The target was an adenine-specific, site-specific DNA methyltransferase from the Terrabacteria group. Its site had two neighboring parts: an N-terminal helix, loop and exposed strand, and a largely helical surface mixing hydrophobic and charged side chains.

Target sequence: MTSETFKNSLNSLNPSINASIKLDDNLSPKPFVKWVGGKTQLLNQIKEFVPKKFNNYFEPFVGGGALFFSLTPKKAIINDTNEELISAYKCFLDDYKYNKLVDKLKEHESKHSKEYYYLIRNLDRFPDFDKMKDFERAARLIYLNKSCYNGLYRVNKSGFYNTPIGDKKNIKTFDPINFSMLKKYFSKAKIKIRNLDFSSCVKKAKKDDFVYFDPPYDIYPGQNNFIDYNSKKFNKEEQIRLRDVALELTKKGVKVMLSNHNTEFINEIYKDFNIHIIKAKRLINSNKNKRGEVEEVIITNY

Starting minibinder, 75 residues: MRVYVNLNMVLSKEQIIQAGILALKYFYGEEASYVRIERADGFDFFIFISKRNKIFRLYVYEKGGKQELMIEQVN

Co-folded model of the target and the binder:
């Protein structure tokens, strides 16, 4: 095998070298953060529902941007209500902010420790946090995301980041190859980055545009009330409000796709749409009947 | 294609260059020479050019006494 031959040649240079090799054939930019509702495992299935042709692309709940980066649209509006996440995206639009972001990430990596993690995490508990520069808040978000337990963005009732430190001693806050690709993509494409409500984000969508909604998912009744306070803010009334926006877009001739859990509630409120059940590659739970029964749906008006 | 080489140790500059040449040979099928270090997008990259005029860059990520070599074609 090519990898074994390479390793043998490395050992000829220095017998003490022990190497492992990873090949990545995906030449598209990748998410720079892990985010709740990430679509990496389902991406191929989701892409089969994407329209072959469309004008502008809208992703009002962009999160980590798995689909966005996979599609690399030439014109797009991406949006999220999370200010820090949006600040991070905006750093790739501006050379000054990008350079400051990279410098700050390197600083956080070099200073990483248990004590430093909690020092950086606790910054949002002080009034001056709102006055931090956007690239500083972006660097904090990415640092915490890469060093916290399971990459989980989580806040308490007061809105303060509360995920504990993860187990990794050596953390990586960036992939220089991917960051270079992100910078190149954002400099070539016409990408608008918004921090709005999802309904405001799509107000200017018109015929032949494509909108992908990946909202906080509906929670199955009886499910444990874990951790993610952002999901609690996006309650059933918000799911209905989103459906109403999808109806308005449908009347305008906009192509709409949505992701959600396969719940009775979601099936009912979207009964007039096309609902497609998709399967996760893998479900890990100890109670298959209660946890493994939740499937995802793709909902389209086309 | 991108190639990531995870190493148990820290290599010298010369060893990194030779590892890069080998990786380009075995994973890209290219005979390449090291040209220079070039700064781009906030990072320093080792630049290689092949006999077929393909350009490659290699980034060295170093932490905890270990290195990861990250390689991609530029053109």
């Amino acid at each position: 095998m090519t990898s074994e031959t390479f390793k043998n040649s490395l050992n000829s240079l220095n017998p003490s070298i022990n190497a492992s090799i990873k090949l990545d054939d995906n030449l598209s930019p990748k998410p720079f953060v892990k985010w709740v509702g990430g679509k990496t495992q389902l991406l191929n299935q989701i892409k089969e529902f994407v329209p072959k042709k469309f004008n502008n692309y809208f992703e009002p709940f962009v999160g980590g941007g798995a689909l966005f980066f996979s599609l690399t649209p030439k014109k797009a509006i991406i949006n999220d209500t999370n200010e820090e996440l949006i600040s991070a995206y905006k750093c790739f639009l501006d050379d000054y902010k990008y350079n400051k972001l990279v410098d700050k990430l390197k600083e956080h990596e070099s200073k990483h420790s248990k004590e430093y993690y909690y020092l950086i995490r606790n910054l949002d508990r002080f009034p001056d946090f709102d006055k931090m520069k956007d690239f500083e808040r972006a660097a904090r978000l990415i640092y915490l995301n890469k060093s916290c337990y399971n990459g989980l963005y989580r806040v308490n009732k007061s809105g303060f980041y509360n995920t504990p430190i993860g187990d990794k001693k050596n953390i990586k806050t960036f992939d220089p190859i991917n960051f270079s690709m992100l910078k190149k993509y954002f400099s070539k494409a016409k990408i608008k980055i918004r921090n709005l409500d999802f309904s405001s984000c799509v107000k200017k969508a018109k015929k032949d545009d494509f909108v992908y909604f990946d909202p906080p998912y509906d929670i199955y009744p009886g499910q444990n009330n874990f951790i993610d306070y952002n999901s609690k803010k996006f309650n059933k009334e918000e799911q209905i409000r989103l459906r109403d926006v999808a109806l308005e877009l449908t009347k305008k001739g906009v192509k709409v796709m949505l992701s959600n859990h396969n719940t009775e509630f979601i099936n009912e409120i979207y009964k007039d749409f096309n609902i497609h059940i998709i399967k996760a590659k893998r479900l890990i739970n100890s109670n298959k009947n209660k946890r493994g029964e939740v499937e995802e749906v793709i909902i389209t008006n086309y | 294609m991108r190639v990531y080489v995870n190493l148990n140790m820290v290599l010298s500059k010369e060893q990194i260059i030779q590892a890069g040449i080998l990786a380009l040979k075995y994973f890209y099928g290219e005979e390449a020479s090291y040209v220079r270090i070039e700064r781009a997008d906030g990072f320093d990259f080792f630049i290689f050019i092949s006999k077929r005029n393909k350009i490659f860059r290699l980034y060295v990520y170093e932490k905890g006494g270990k290195q990861e070599l990250m390689i991609e074609q530029v053109n």

All structures and effects on binding were computed rather than measured, and may be mistaken. Each round was compared with the parent, the best design up to that point.

Round 1 put histidine in place of Phe43, on the binder's third strand, and was computed to be unfavorable. The phenylalanine had nestled among target Val102, Lys106, Phe174, Pro176 and Phe179, whereas histidine found no lasting partner. Nearby binder Asp41 also lost its hydrogen bonds to target Tyr98 and Ser180. A smaller, polar ring probably suited this mostly hydrophobic pocket poorly.

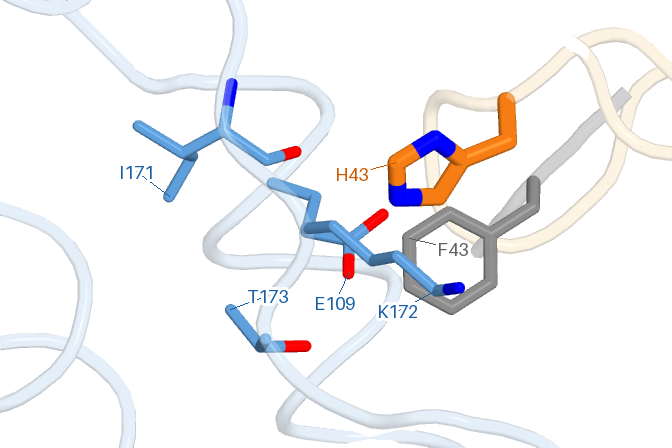
Histidine (orange) in place of Phe43 (gray), with the old binder overlaid on the new pose and target Glu109, Ile171, Lys172 and Thr173 in blue. Here and below, any dashes link polar atoms that lie close in one sampled model; the discussion ignores those that don't recur across predictions.

In round 2, alanine in place of Tyr26 on the binder's helix made little computed difference. Tyrosine had rested against target Thr5 and Phe6 and hydrogen-bonded to Ser9; alanine kept only the Phe6 contact. The ring and its hydroxyl therefore seemed dispensable, but the parent was retained.

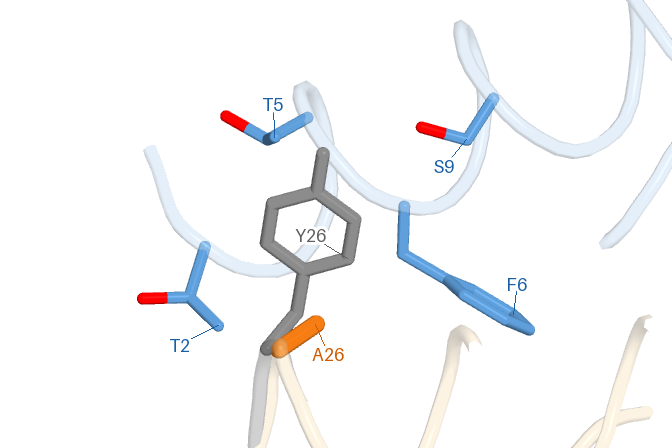
Alanine in place of Tyr26, beside target Thr2, Thr5, Phe6 and Ser9.

Round 3 combined valine in place of Tyr4, methionine in place of Phe27 and phenylalanine in place of Lys63. The set was computed to be neutral and was not kept. On the binder's first strand, Val4 preserved backbone pairing with target Lys22 but gave up tyrosine's hydrogen bond to target Asp175, which now formed a salt bridge with binder Arg2. On the helix, Met27 still reached target Ser3, Phe6 and Leu23, though not Thr2 or Ile21. On the fourth strand, Phe63 stayed against target Asn170 without lysine's hydrogen bond to the Glu109 backbone. Gains and losses may have offset each other.

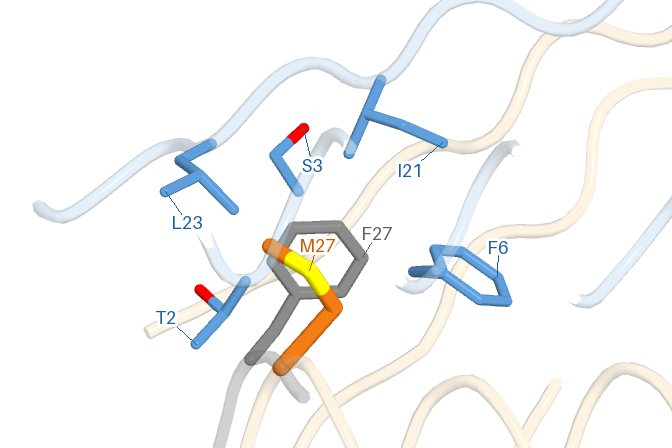
Methionine in place of Phe27, among target Thr2, Ser3, Phe6, Ile21 and Leu23.

Glutamate in place of Val3, valine in place of Asn6 and valine in place of Phe43 made up round 4, which was computed to be strongly unfavorable. The variant could not be placed reliably on the target. In the parent's first strand, Val3 had touched target Leu23 and Asn6 had paired with the backbone of target Ser20. Putting a charge beside leucine and shrinking the pocket residue at position 43 were both plausible causes, but could not be separated.

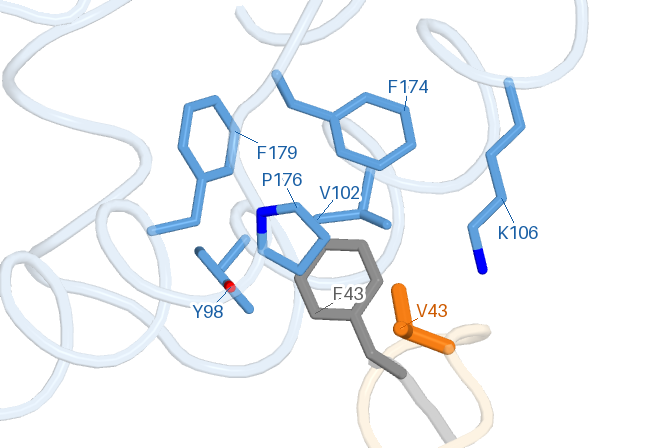
Valine in place of Phe43, overlaid on the parent's pose with target Tyr98, Val102, Lys106, Phe174, Pro176 and Phe179.

Round 5, glutamate in place of Leu7 on the first strand, was computed to be strongly unfavorable. Leucine had only grazed target Leu10, Ile17, Asn18 and Ala19, yet the variant had no dependable binding pose. Such light contacts did not explain so large an effect. A charge in these mostly nonpolar surroundings may have been costly to bury, or may have disturbed the binder's own fold.

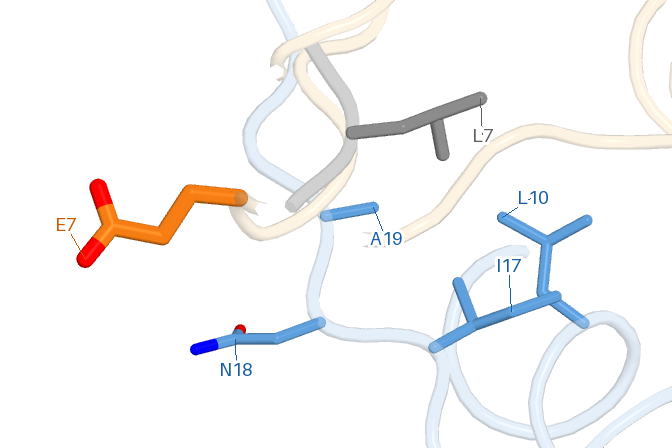
Glutamate in place of Leu7, overlaid on the parent's pose with target Leu10, Ile17, Asn18 and Ala19.

Round 6 put aspartate in place of Tyr4 and was computed to be strongly favorable. Backbone pairing with target Lys22 survived, while tyrosine's side-chain contacts with Lys22 and Asp175 disappeared. Binder Arg2 switched its salt bridge from target Asp24 to Asp175 and released the Asn26 backbone, and binder Met1 left target Leu23. The new bridge had also appeared in neutral round 3, so it was probably not the whole explanation. Aspartate may additionally have complemented the positive charge of Lys22, although no direct salt bridge was modelled. This variant became the parent.

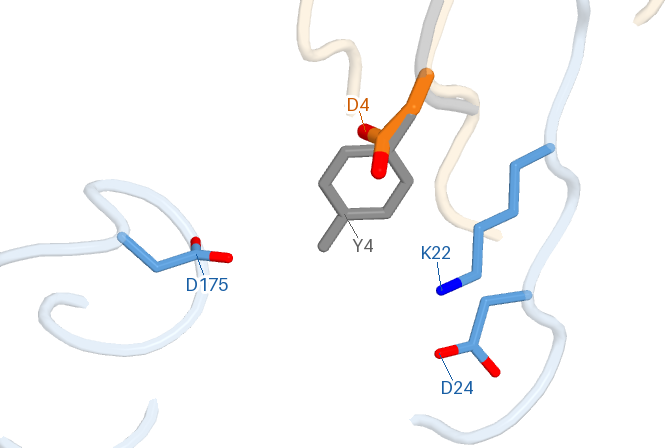
Aspartate in place of Tyr4, near target Lys22, Asp24 and Asp175.

For round 7, tryptophan in place of Asn8, glutamate in place of Arg39 and asparagine in place of Lys63 were together computed to be unfavorable. In the loop after the binder's first strand, Trp8 kept backbone pairing with target Asn18 but lost asparagine's further hydrogen bonds to the Ser16 and Asn18 backbones, along with its Ile17 contact. Glu39, on the second strand, removed a likely repulsion from target Lys106 without gaining a stable partner. Asn63 bonded to the target backbone at Ile171 instead of Glu109. The loop's losses offered a likely, though unisolated, cause.

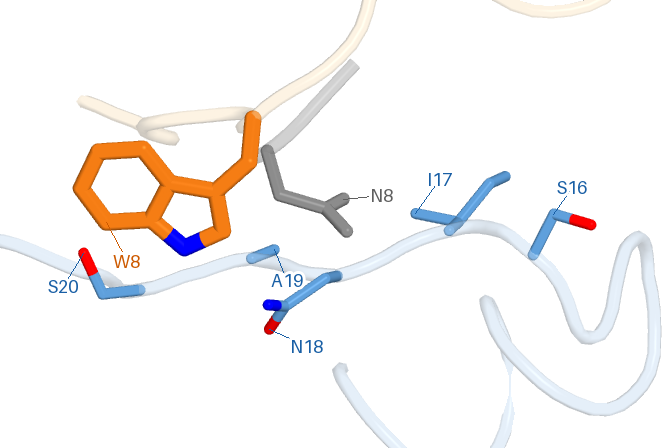
Tryptophan in place of Asn8, alongside target Ser16, Ile17, Asn18, Ala19 and Ser20.

Round 8 introduced aspartate in place of Asn6, glutamate in place of Gln15 and threonine in place of Ala19, leaving predicted binding essentially unchanged. Position 6 still paired with target Ser20 through its backbone, an interaction that asks little of the side chain. On the binder's helix, two previously marginal positions engaged: Glu15 hydrogen-bonded to target Asn14 and Thr19 met target Leu10. However, binder Met9 lost target Asn14, and binder Leu22 traded target Leu13 for Leu10. The parent stayed.

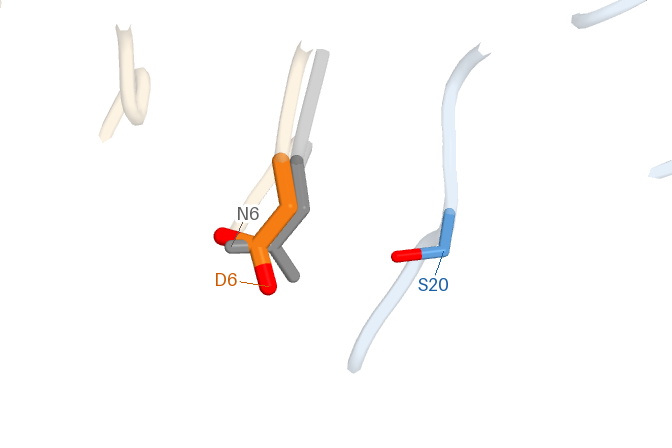
Aspartate in place of Asn6, opposite target Ser20.

With tyrosine in place of Asp4, asparagine in place of Arg39 and asparagine in place of Tyr61, round 9 was computed to be strongly unfavorable. Restoring Tyr4 undid round 6, and binder Arg2 lost its bridge to target Asp175. Tyr61, on the fourth strand, had lain against target Glu109, Lys172 and Phe174, hydrogen-bonding to Glu109 and the Ile171 backbone; asparagine merely brushed Lys172. Both changes probably hurt, and removing Arg39's positive charge from beside target Lys106 did not compensate.

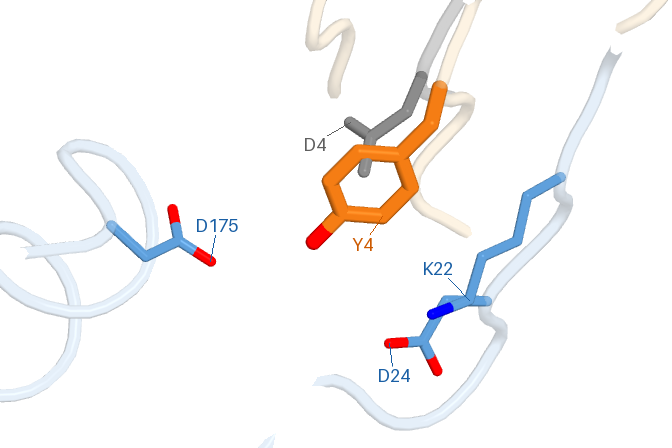
Tyrosine in place of Asp4, near target Lys22, Asp24 and Asp175.

Serine in place of Met9, the sole substitution of round 10, was computed to be unfavorable. From its binder loop, methionine had stretched across target Asn14, Ser16 and Ile17, while serine scarcely reached Ile17. Binder Lys63 also lost its bond to the target Glu109 backbone. A short, polar side chain apparently covered too little of the target's loop.

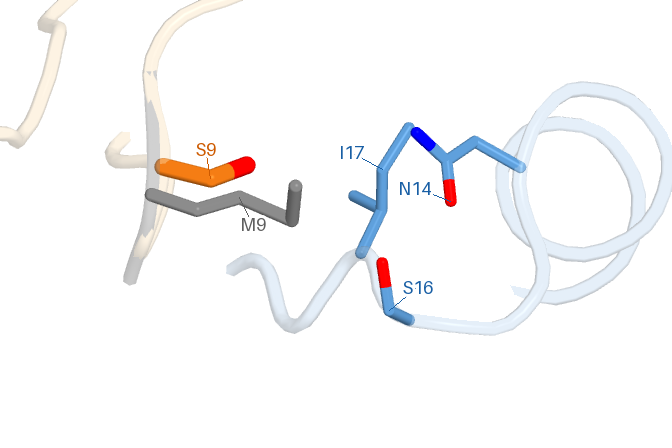
Serine in place of Met9, beside target Asn14, Ser16 and Ile17.

Round 11 had glutamate in place of Asn6, phenylalanine in place of Asp41 and glutamine in place of Lys63; it was computed to be neutral and was not carried forward. Glu6 maintained backbone pairing with target Ser20. In the loop before the third strand, Phe41 kept its backbone bond to target Tyr98 and spread onto Lys183 and Lys184, but target Ser180 lost hydrogen bonds from both position 41 and binder Arg57. Gln63 bonded to target Glu109 and took over binder Tyr61's bond to the Ile171 backbone. Added packing may have balanced the lost polar contacts.

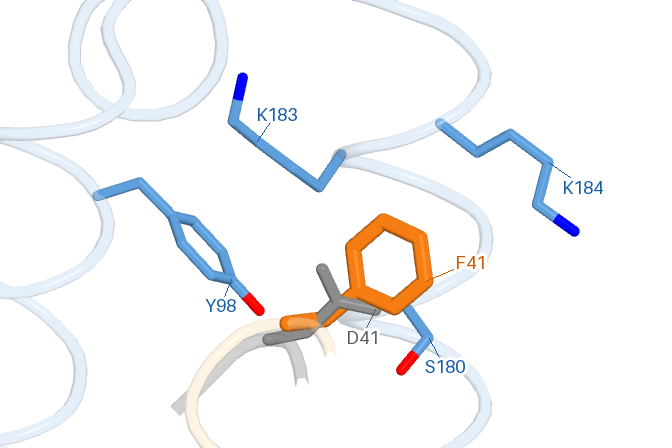
Phenylalanine in place of Asp41, with target Tyr98, Ser180, Lys183 and Lys184.

In round 12, methionine in place of Phe43, valine in place of Phe45 and asparagine in place of Tyr59 were computed to be strongly unfavorable as a group. Met43 reached only Phe174 and Pro176 of the target pocket. Val45, on the same strand, lost contact with Pro176, and Asn59, on the fourth, only skimmed Pro176 and Ile177, whereas tyrosine had covered Phe174 and Pro176. Binder Asp41 again lost its hydrogen bonds. Stripping these rings from the sheet probably left the hydrophobic patch poorly covered.

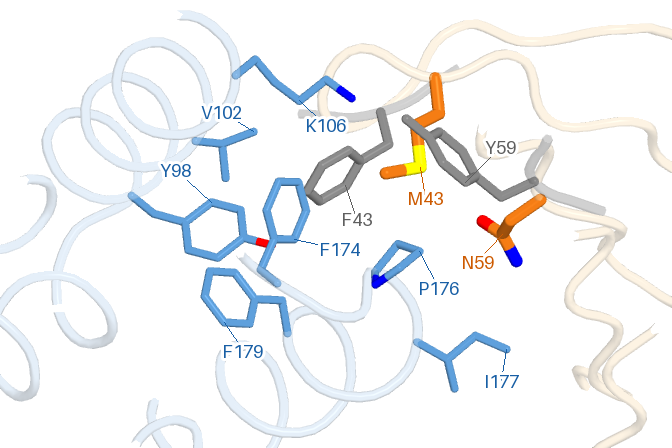
Methionine in place of Phe43 and asparagine in place of Tyr59, with target Tyr98, Val102, Lys106, Phe174, Pro176, Ile177 and Phe179.

Round 13 brought lysine in place of Arg2, tyrosine in place of Asn8 and methionine in place of Phe43. The result was computed to be strongly unfavorable, with no trustworthy pose to inspect. In the parent, Arg2 had paired with the target Asp24 backbone, bridged to Asp175 and leaned on Ile177. Altering it together with the loop's hydrogen-bonding asparagine and the pocket's phenylalanine may have weakened several anchors at once.

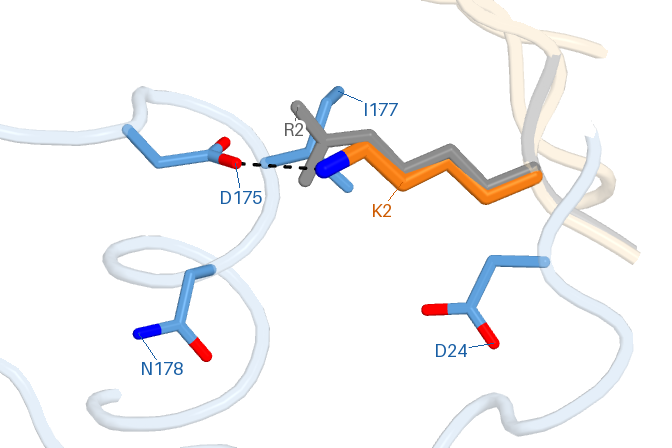
Lysine in place of Arg2, with target Asp24, Asp175, Ile177 and Asn178.

Round 14 combined phenylalanine in place of Leu22, lysine in place of Gly42 and lysine in place of Ile47, and was computed to be favorable. On the binder's helix, Phe22 met target Phe6, Ser9 and Leu13, as leucine had. In the loop, Lys42 kept glycine's backbone bond to target Lys106, adding contacts with Asn99 and Val102 and a salt bridge to Asp103. Position 47, on the third strand, had no persistent target contact before or after. Elsewhere, binder Phe45 and Arg57 lost their contacts with target Pro176 and Ser180, respectively. Lys42 offered the clearest rationale but was never tested alone, and all three substitutions were kept.

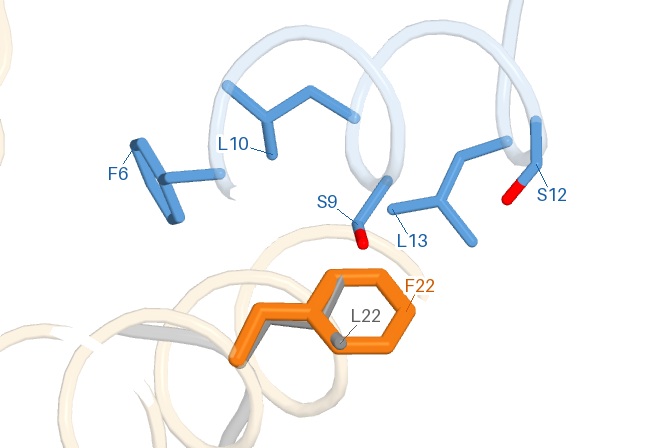
Phenylalanine in place of Leu22, against target Phe6, Ser9, Leu10, Ser12 and Leu13.

The round 14 variant was the best overall. It differed from the start by Asp4, Phe22, Lys42 and Lys47, a combination computed to be strongly favorable.

Final sequence: MRVDVNLNMVLSKEQIIQAGIFALKYFYGEEASYVRIERADKFDFFKFISKRNKIFRLYVYEKGGKQELMIEQVN

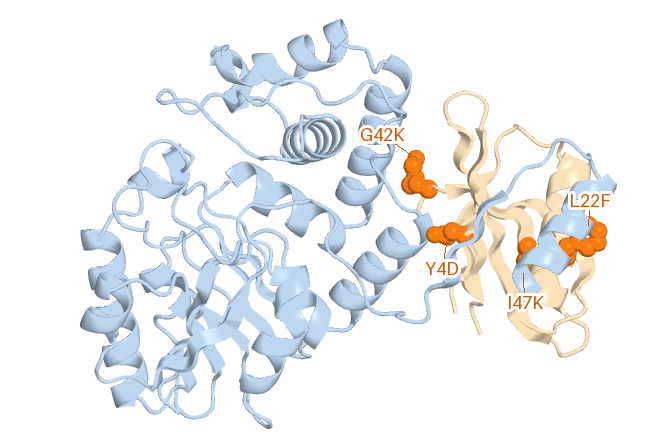
The whole final complex, with the target pale blue, the binder pale orange and side chains that differ from the start as orange spheres.

The predictions favored a binder whose backbone at positions 2, 4, 6 and 8 paired with target Asp24, Lys22, Ser20 and Asn18. Along this stretch they preferred aspartate to tyrosine at 4, nonpolar leucine at 7 and long methionine at 9; combined substitutions also suggested keeping Arg2, Val3 and Asn8. On the sheet they favored Phe43 in the hydrophobic pocket, probably supported by aromatic Tyr59 and Tyr61. The best design also set hydrophobic helix residues against target Phe6 and binder Lys42 beside target Asp103. Binder position 26 tolerated alanine, and positions 6, 27, 41 and 63 accepted some changes in combination. The predictions argued against a negative charge at 7, a short polar residue at 9, smaller or nonaromatic replacements at 43 and, less certainly, bulky rings at 8.